# Fitting a nanobody to mycothiol acetyltransferase

The surface this nanobody covers spans strands, helices and connecting loops in the N-acetyltransferase domain of mycothiol acetyltransferase from Kocuria rhizophila. Every structure and effect described here comes from a computed prediction of the interface, not from measurement.

Target sequence: VRIRPFEVGRDEQAWLHVNSRAFAQHPEQGRITLGDLQEREGQSWFDPRGFLLAVSEQDPDRVLGFHWTKVHPGSGDSPALGEVYAVGVDPEQQGSGLGRALTAAGINHLAQEGLCEVMLYVDADNSAAMALYESLGFERWHVDVMYRS

Starting nanobody: EVQLVESGGGVVQPGRSLRLSCAASGFTFSSYNMHWVRQAPGKGLEWIGNIRYSGSTNYNPSLKSLVTISRDDSTNTLYLQMNSLRAEDTAIYYCARYGFSSNDDGVNEGFPSWGKGTLVTVSS

The two are predicted to dock like this:
């Protein structure tokens, strides 16, 4: 498995496919259309460098999972803010560690962008995700999320 | 279809209080944590705080003494109480449904859902 940025004009259909599979039982996310994706590609915050795809080593156009980050630019006295926007893993990759790898890659991307704050929500009873974020240098702020690094 | 509709914005004088509402539909509101976020003119987004499905709250430390978030699961409504308003509190205020599930392989998280916002202008 190789992780690379999403490329506009290349990866749309592959992303739509993996997104529909990852969220097959989620009536909102699983029904995202090409038009919905393209609206987001046109937003001022869209930056494919932070839209990470996990692809097959044998077929670099076969998308196995993704982590889409979002950066809210700062201005004046307001610092820039990072966000975990969406994460999805193809059902055939369950149990492989791919979800954790993609989560870490997206968080590392936001940290490397020099963000002072990252918007993040994780249920306090999700001990595996909590441990992951702590290993990436996040501190527990309060019971239920908004680690600030 | 998830819908979040903010209301209660408008022009208020400095020093006054204001309560914003967010009417939610299209999902099981009582099962979700909810957030308030604002954007002042020409500024980036600022997270205000959240309220869990349990009623527990967390706040941006810089706003902690000025705001209170509450929810009414019987009416599917999220509230933001703001006190001692200042000109710097002029902003569009959004409610949002965020969620990030664990990633122990196969746990997925979709796009956040946001309302279209309600404008609060603090001006004499």

Numbering runs sequentially along each chain, without an antibody scheme. Each candidate is built on and compared with the template, the best design so far.

## The CDR3 loop and its surroundings

What, is the predicted effect of changing asparagine 58 to leucine, tyrosine 98 to leucine, phenylalanine 100 to lysine and asparagine 108 to leucine? Binder Asn58, in CDR2, grazes target Val143, Tyr98 hydrogen-bonds to target Glu83, and Phe100 has no steady partner. Binder Asn108 hydrogen-bonds to the target backbone at Ala22 and Val89 and rests against Phe23 and Gly88.

Neutral, so the template stays. No reliable pose emerges, leaving the fate of those contacts unknown.

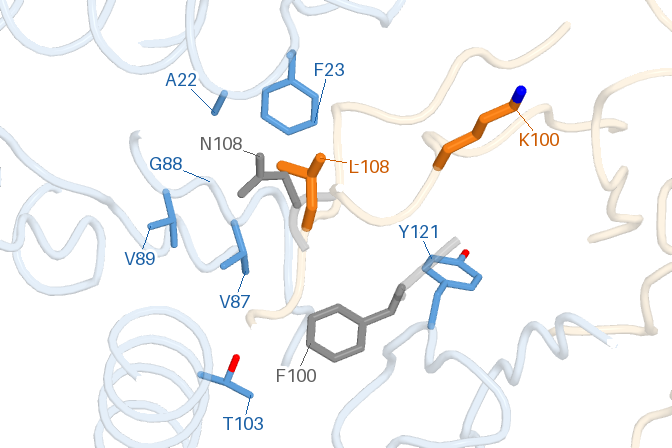
Asparagine 108 to leucine and phenylalanine 100 to lysine, old side chains gray and new ones orange, with target residues including Ala22, Phe23 and Val89 in blue. Here and below, any dashes link polar atoms that lie close in one sampled model; the text follows the consensus of the predictions, so the two can differ.

Would phenylalanine 111 to tyrosine be a step backward? This binder ring nestles among target Trp15, Gln29, Ile32, Arg40, Trp68, Tyr85 and Ala86, while its backbone hydrogen-bonds to Gln29.

Yes, predicted binding worsens. The pose is uncertain, but this largely aromatic pocket may lack room for an added hydroxyl.

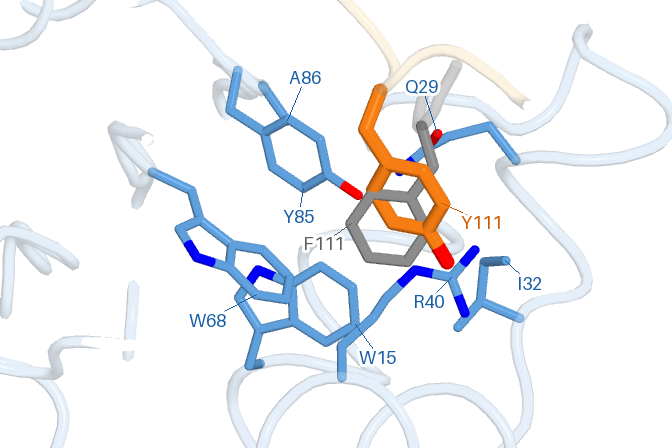
Phenylalanine 111 to tyrosine, with target Trp15, Trp68 and Tyr85.

What would you anticipate from tyrosine 98 to leucine, phenylalanine 100 to isoleucine, asparagine 103 to aspartate and asparagine 108 to proline? Binder Tyr98 bonds to target Glu83, and Asn108 to the target backbone; the other two lack steady contacts.

A predicted decline, with no dependable pose. Proline cannot reproduce asparagine's hydrogen bonds, though any of the four substitutions could contribute.

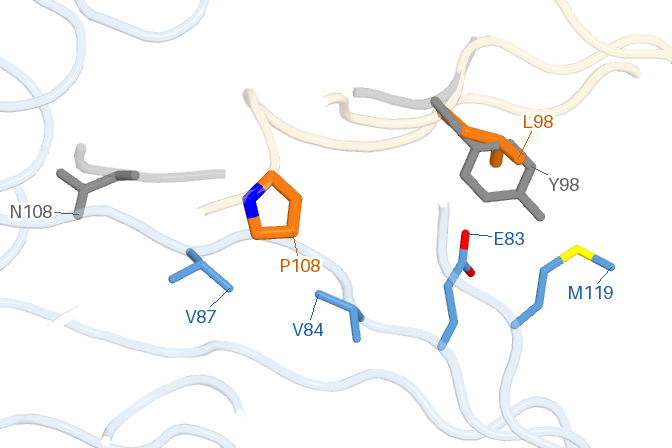
Asparagine 108 to proline and tyrosine 98 to leucine, the old binder overlaid on the new pose, with target Glu83, Val87 and Met119.

Does glutamate 109 to isoleucine disrupt association? Binder Glu109 pairs with target Val87 through a backbone hydrogen bond.

No, predicted association is promoted, and this candidate becomes the template. Ile109 keeps that bond and meets target Tyr133, while binder Val107 reaches target Val89. A branched, nonpolar side chain probably suits this hydrophobic strand edge better than a charge.

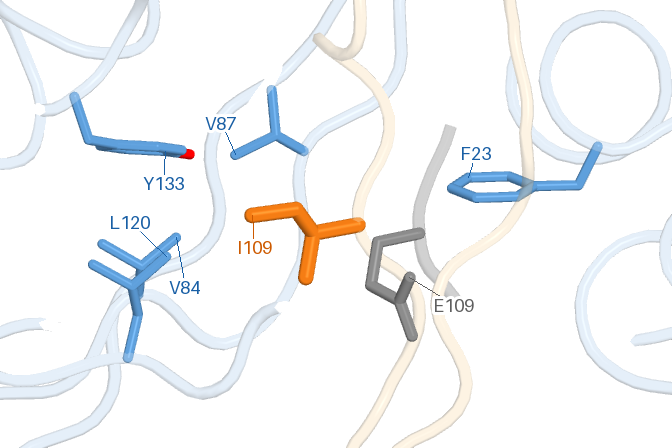
Glutamate 109 to isoleucine, with target Val87, Leu120 and Tyr133.

How is aspartate 104 to leucine expected to affect binding? Binder Asp104 only brushes target Ala128.

Neutrally, and it is not kept. Leu104 skims target Gln94 and Ala128, probably burying too little to matter. Elsewhere, hydrogen bonds appear while a salt bridge is lost.

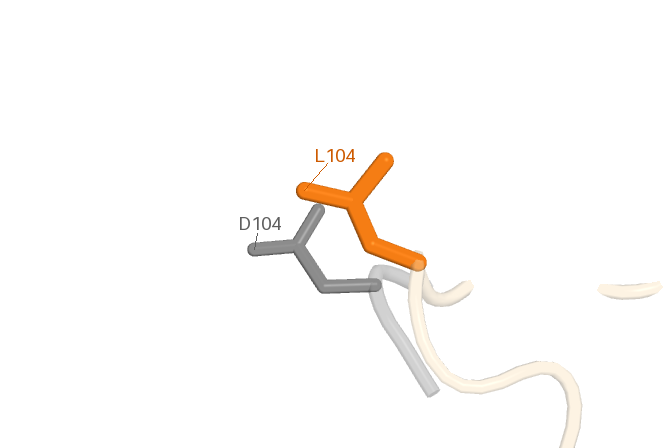
Aspartate 104 to leucine, with no target residue near enough to draw.

## CDR1 and the aromatic pocket

Would asparagine 33 to aspartate set the binder back? Asn33, in CDR1, hydrogen-bonds to target Asp123.

No, the prediction is more like standing still, and the template holds. The pose shifts, and Asp33 bonds to target Tyr121 but approaches target Asp144, where repulsion may cancel any gain.

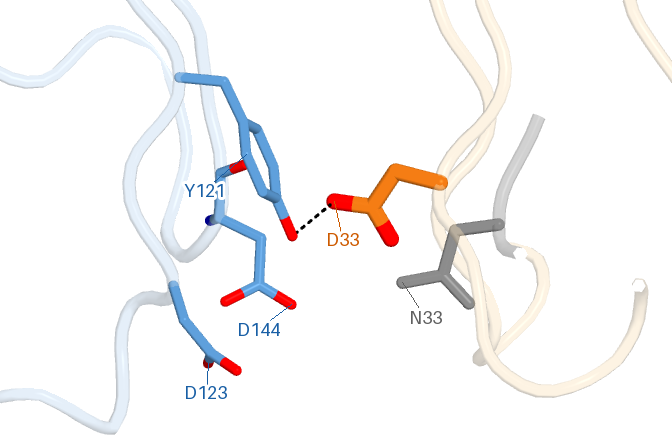
Asparagine 33 to aspartate, with target Tyr121, Asp123 and Asp144.

If you tried phenylalanine 111 to tryptophan, what would you expect? The binder's ring still occupies the pocket lined by target Trp15, Trp68 and Tyr85.

A decline in computed binding. The binder cannot be placed confidently, but tryptophan, like tyrosine, may be too large here, and both add a polar group.

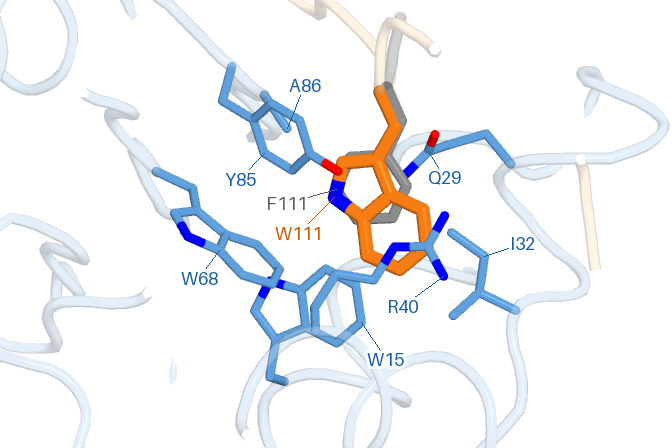
Phenylalanine 111 to tryptophan, with target Trp15, Ile32 and Trp68.

Does phenylalanine 27 to histidine disturb association? Binder Phe27 makes only glancing contact with target Glu28.

No, modelled association is essentially unaffected, and the template stands. His27 has no lasting partner, suggesting a peripheral position.

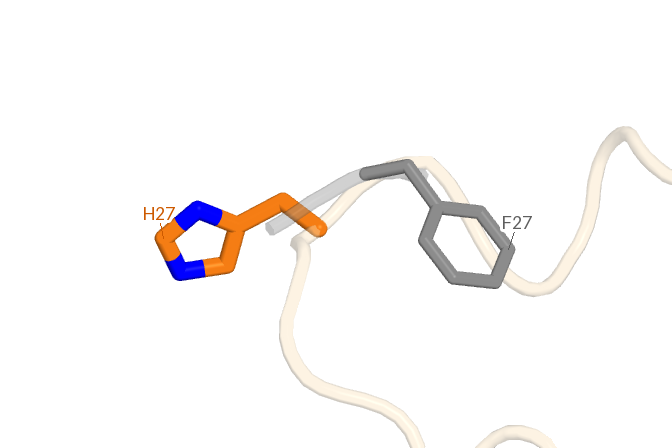
Phenylalanine 27 to histidine, the old binder overlaid on the new pose, with no target residue in range.

## Along CDR3 and the neighbouring loops

What is the forecast for tyrosine 98 to leucine alone? In this template, binder Tyr98 lies against target Tyr121.

Positive, and Leu98 joins the template. It keeps that contact, while binder Tyr32, Trp47 and Phe100 gain contacts with target His26, Trp141 and Gln29, respectively. The smaller side chain may let its neighbours settle, a benefit perhaps masked in the earlier combinations.

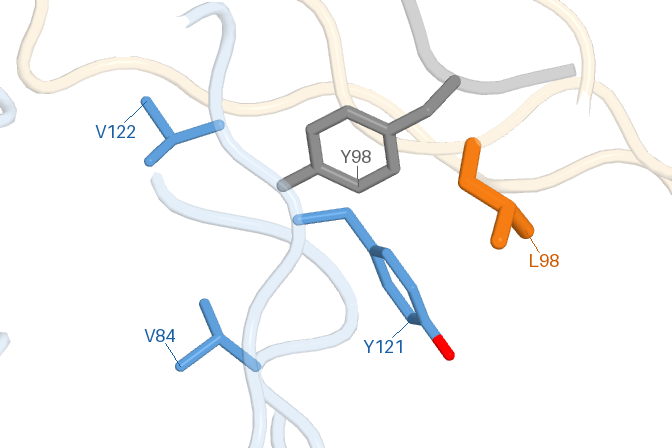
Tyrosine 98 to leucine, with target Val84, Tyr121 and Val122.

Would tyrosine 59 to leucine lose ground? Binder Tyr59 just reaches target His142.

No, predicted binding stays about level, and the template is unchanged. Leu59 touches the same histidine just as lightly, and gains and losses elsewhere seem to balance.

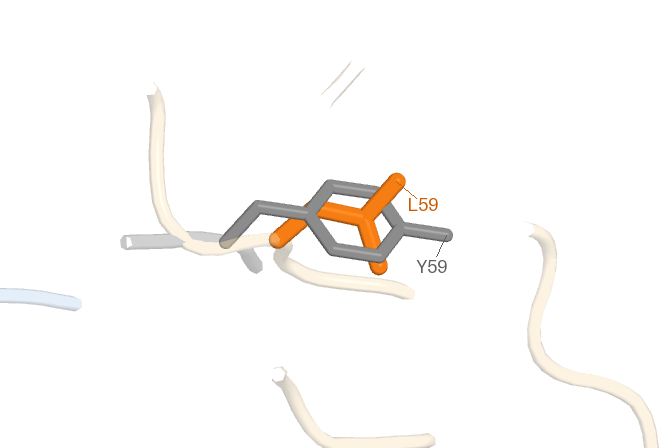
Tyrosine 59 to leucine, with no target residue close enough to show.

What outcome would you anticipate for asparagine 108 to proline alone? Binder Asn108 still bonds to the backbone of target Ala22 and Val89 and touches Phe23.

A steep predicted decline. No trustworthy pose remains, but proline removes the side-chain amide and restricts the backbone, possibly bending the loop out of shape. Shape may matter more, since the earlier candidate containing Leu108 holds level.

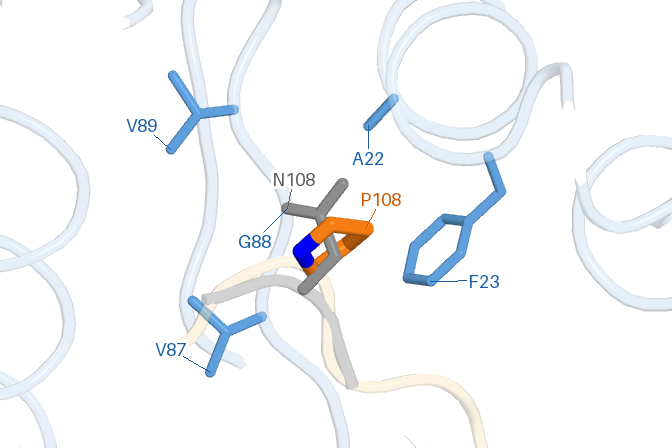
Asparagine 108 to proline, with target Ala22, Phe23 and Val89.

Is association disrupted by combining phenylalanine 29 to isoleucine, asparagine 33 to aspartate, serine 101 to tyrosine and asparagine 103 to glycine? Binder Asn33 hydrogen-bonds to target Asp123 and Asp144, and Ser101 to target Asn126; the other two have no stable contacts.

No, predicted association is slightly promoted, and all four carry forward. Tyr101 lies against target Val122 and Ala129, Gly103 grazes target Gln94, and Ile29 finds no partner. The added packing may outweigh placing Asp33 near the two target aspartates, but no single substitution can be credited.

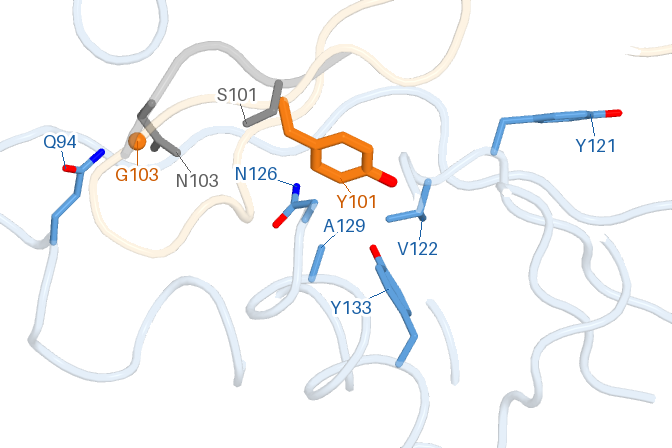
Serine 101 to tyrosine and asparagine 103 to glycine, with target Gln94, Val122, Asn126 and Ala129.

What is the predicted effect of tyrosine 101 to tryptophan, asparagine 108 to isoleucine, isoleucine 109 to phenylalanine and phenylalanine 111 to tryptophan? In order, the old residues engage the target at Val122 and Ala129, the Ala22 and Val89 backbone, Val87, and the aromatic pocket.

Strongly negative, with no convincing pose. Enlarging three side chains while removing an amide plausibly spoils a close fit, though the blame cannot be apportioned.

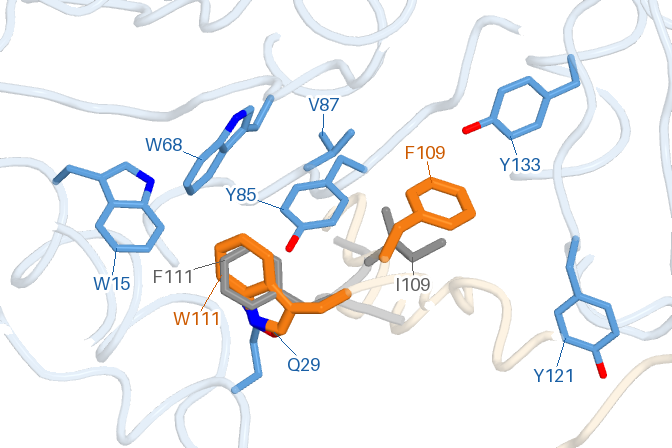
Phenylalanine 111 to tryptophan and isoleucine 109 to phenylalanine, with target Trp15, Trp68, Val87 and Tyr133.

Would tyrosine 53 to serine be a step backward? Binder Tyr53, in CDR2, has no consistent target contact.

No, it is a small predicted step forward, and it is kept. Ser53 also lacks a partner. Binder Tyr32 gains a hydrogen bond to target Glu28, but the local contacts do not explain the result.

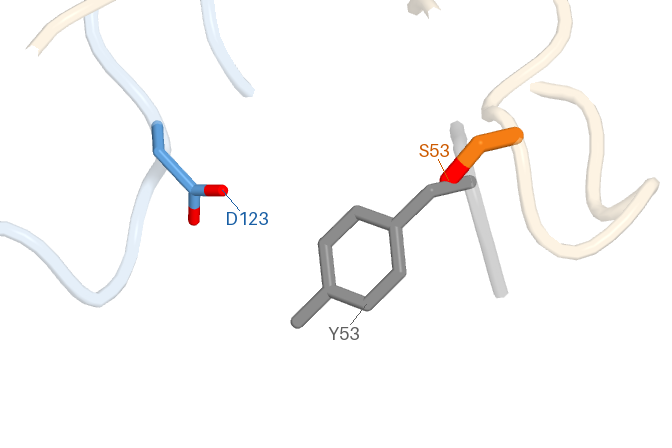
Tyrosine 53 to serine, with target Asp123.

## The whole interface

This last candidate is the best overall, carrying Ile29, Asp33, Ser53, Leu98, Tyr101, Gly103 and Ile109. Its predicted binding is far better than the starting design's, and its modelled interface is moderately confident.

Final nanobody: EVQLVESGGGVVQPGRSLRLSCAASGFTISSYDMHWVRQAPGKGLEWIGNIRSSGSTNYNPSLKSLVTISRDDSTNTLYLQMNSLRAEDTAIYYCARLGFYSGDDGVNIGFPSWGKGTLVTVSS

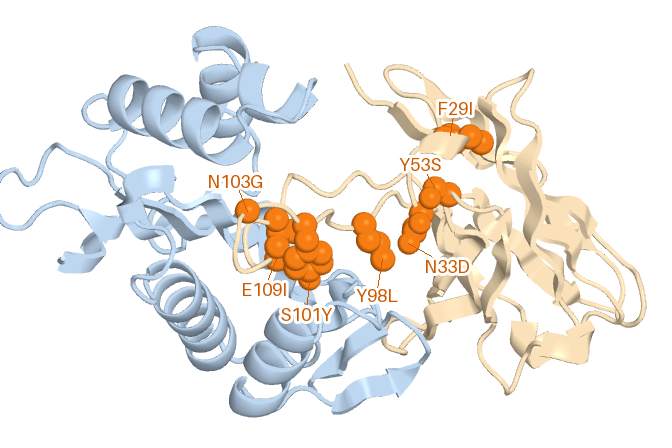
The final complex, target pale blue and binder pale orange, with side chains that differ from the start as orange spheres.

So what does this target want from a binder? The predictions favor a closely fitted CDR3: phenylalanine at 111 for the aromatic pocket, isoleucine at 109 alongside target Val87, and leucine at 98 against target Tyr121. They also support keeping Asn108, which bonds to the target backbone. Binder Arg52 and Arg97 form salt bridges to target Asp144 and Glu28, though neither is varied. Support for binder Ser53 is slight, and Tyr101 is favored only within a group.

The predictions argue against larger rings at 111, proline at 108, and enlarging several CDR3 contacts while replacing Asn108. The substitutions tried at the lightly touching positions 27, 59 and 104 offer little.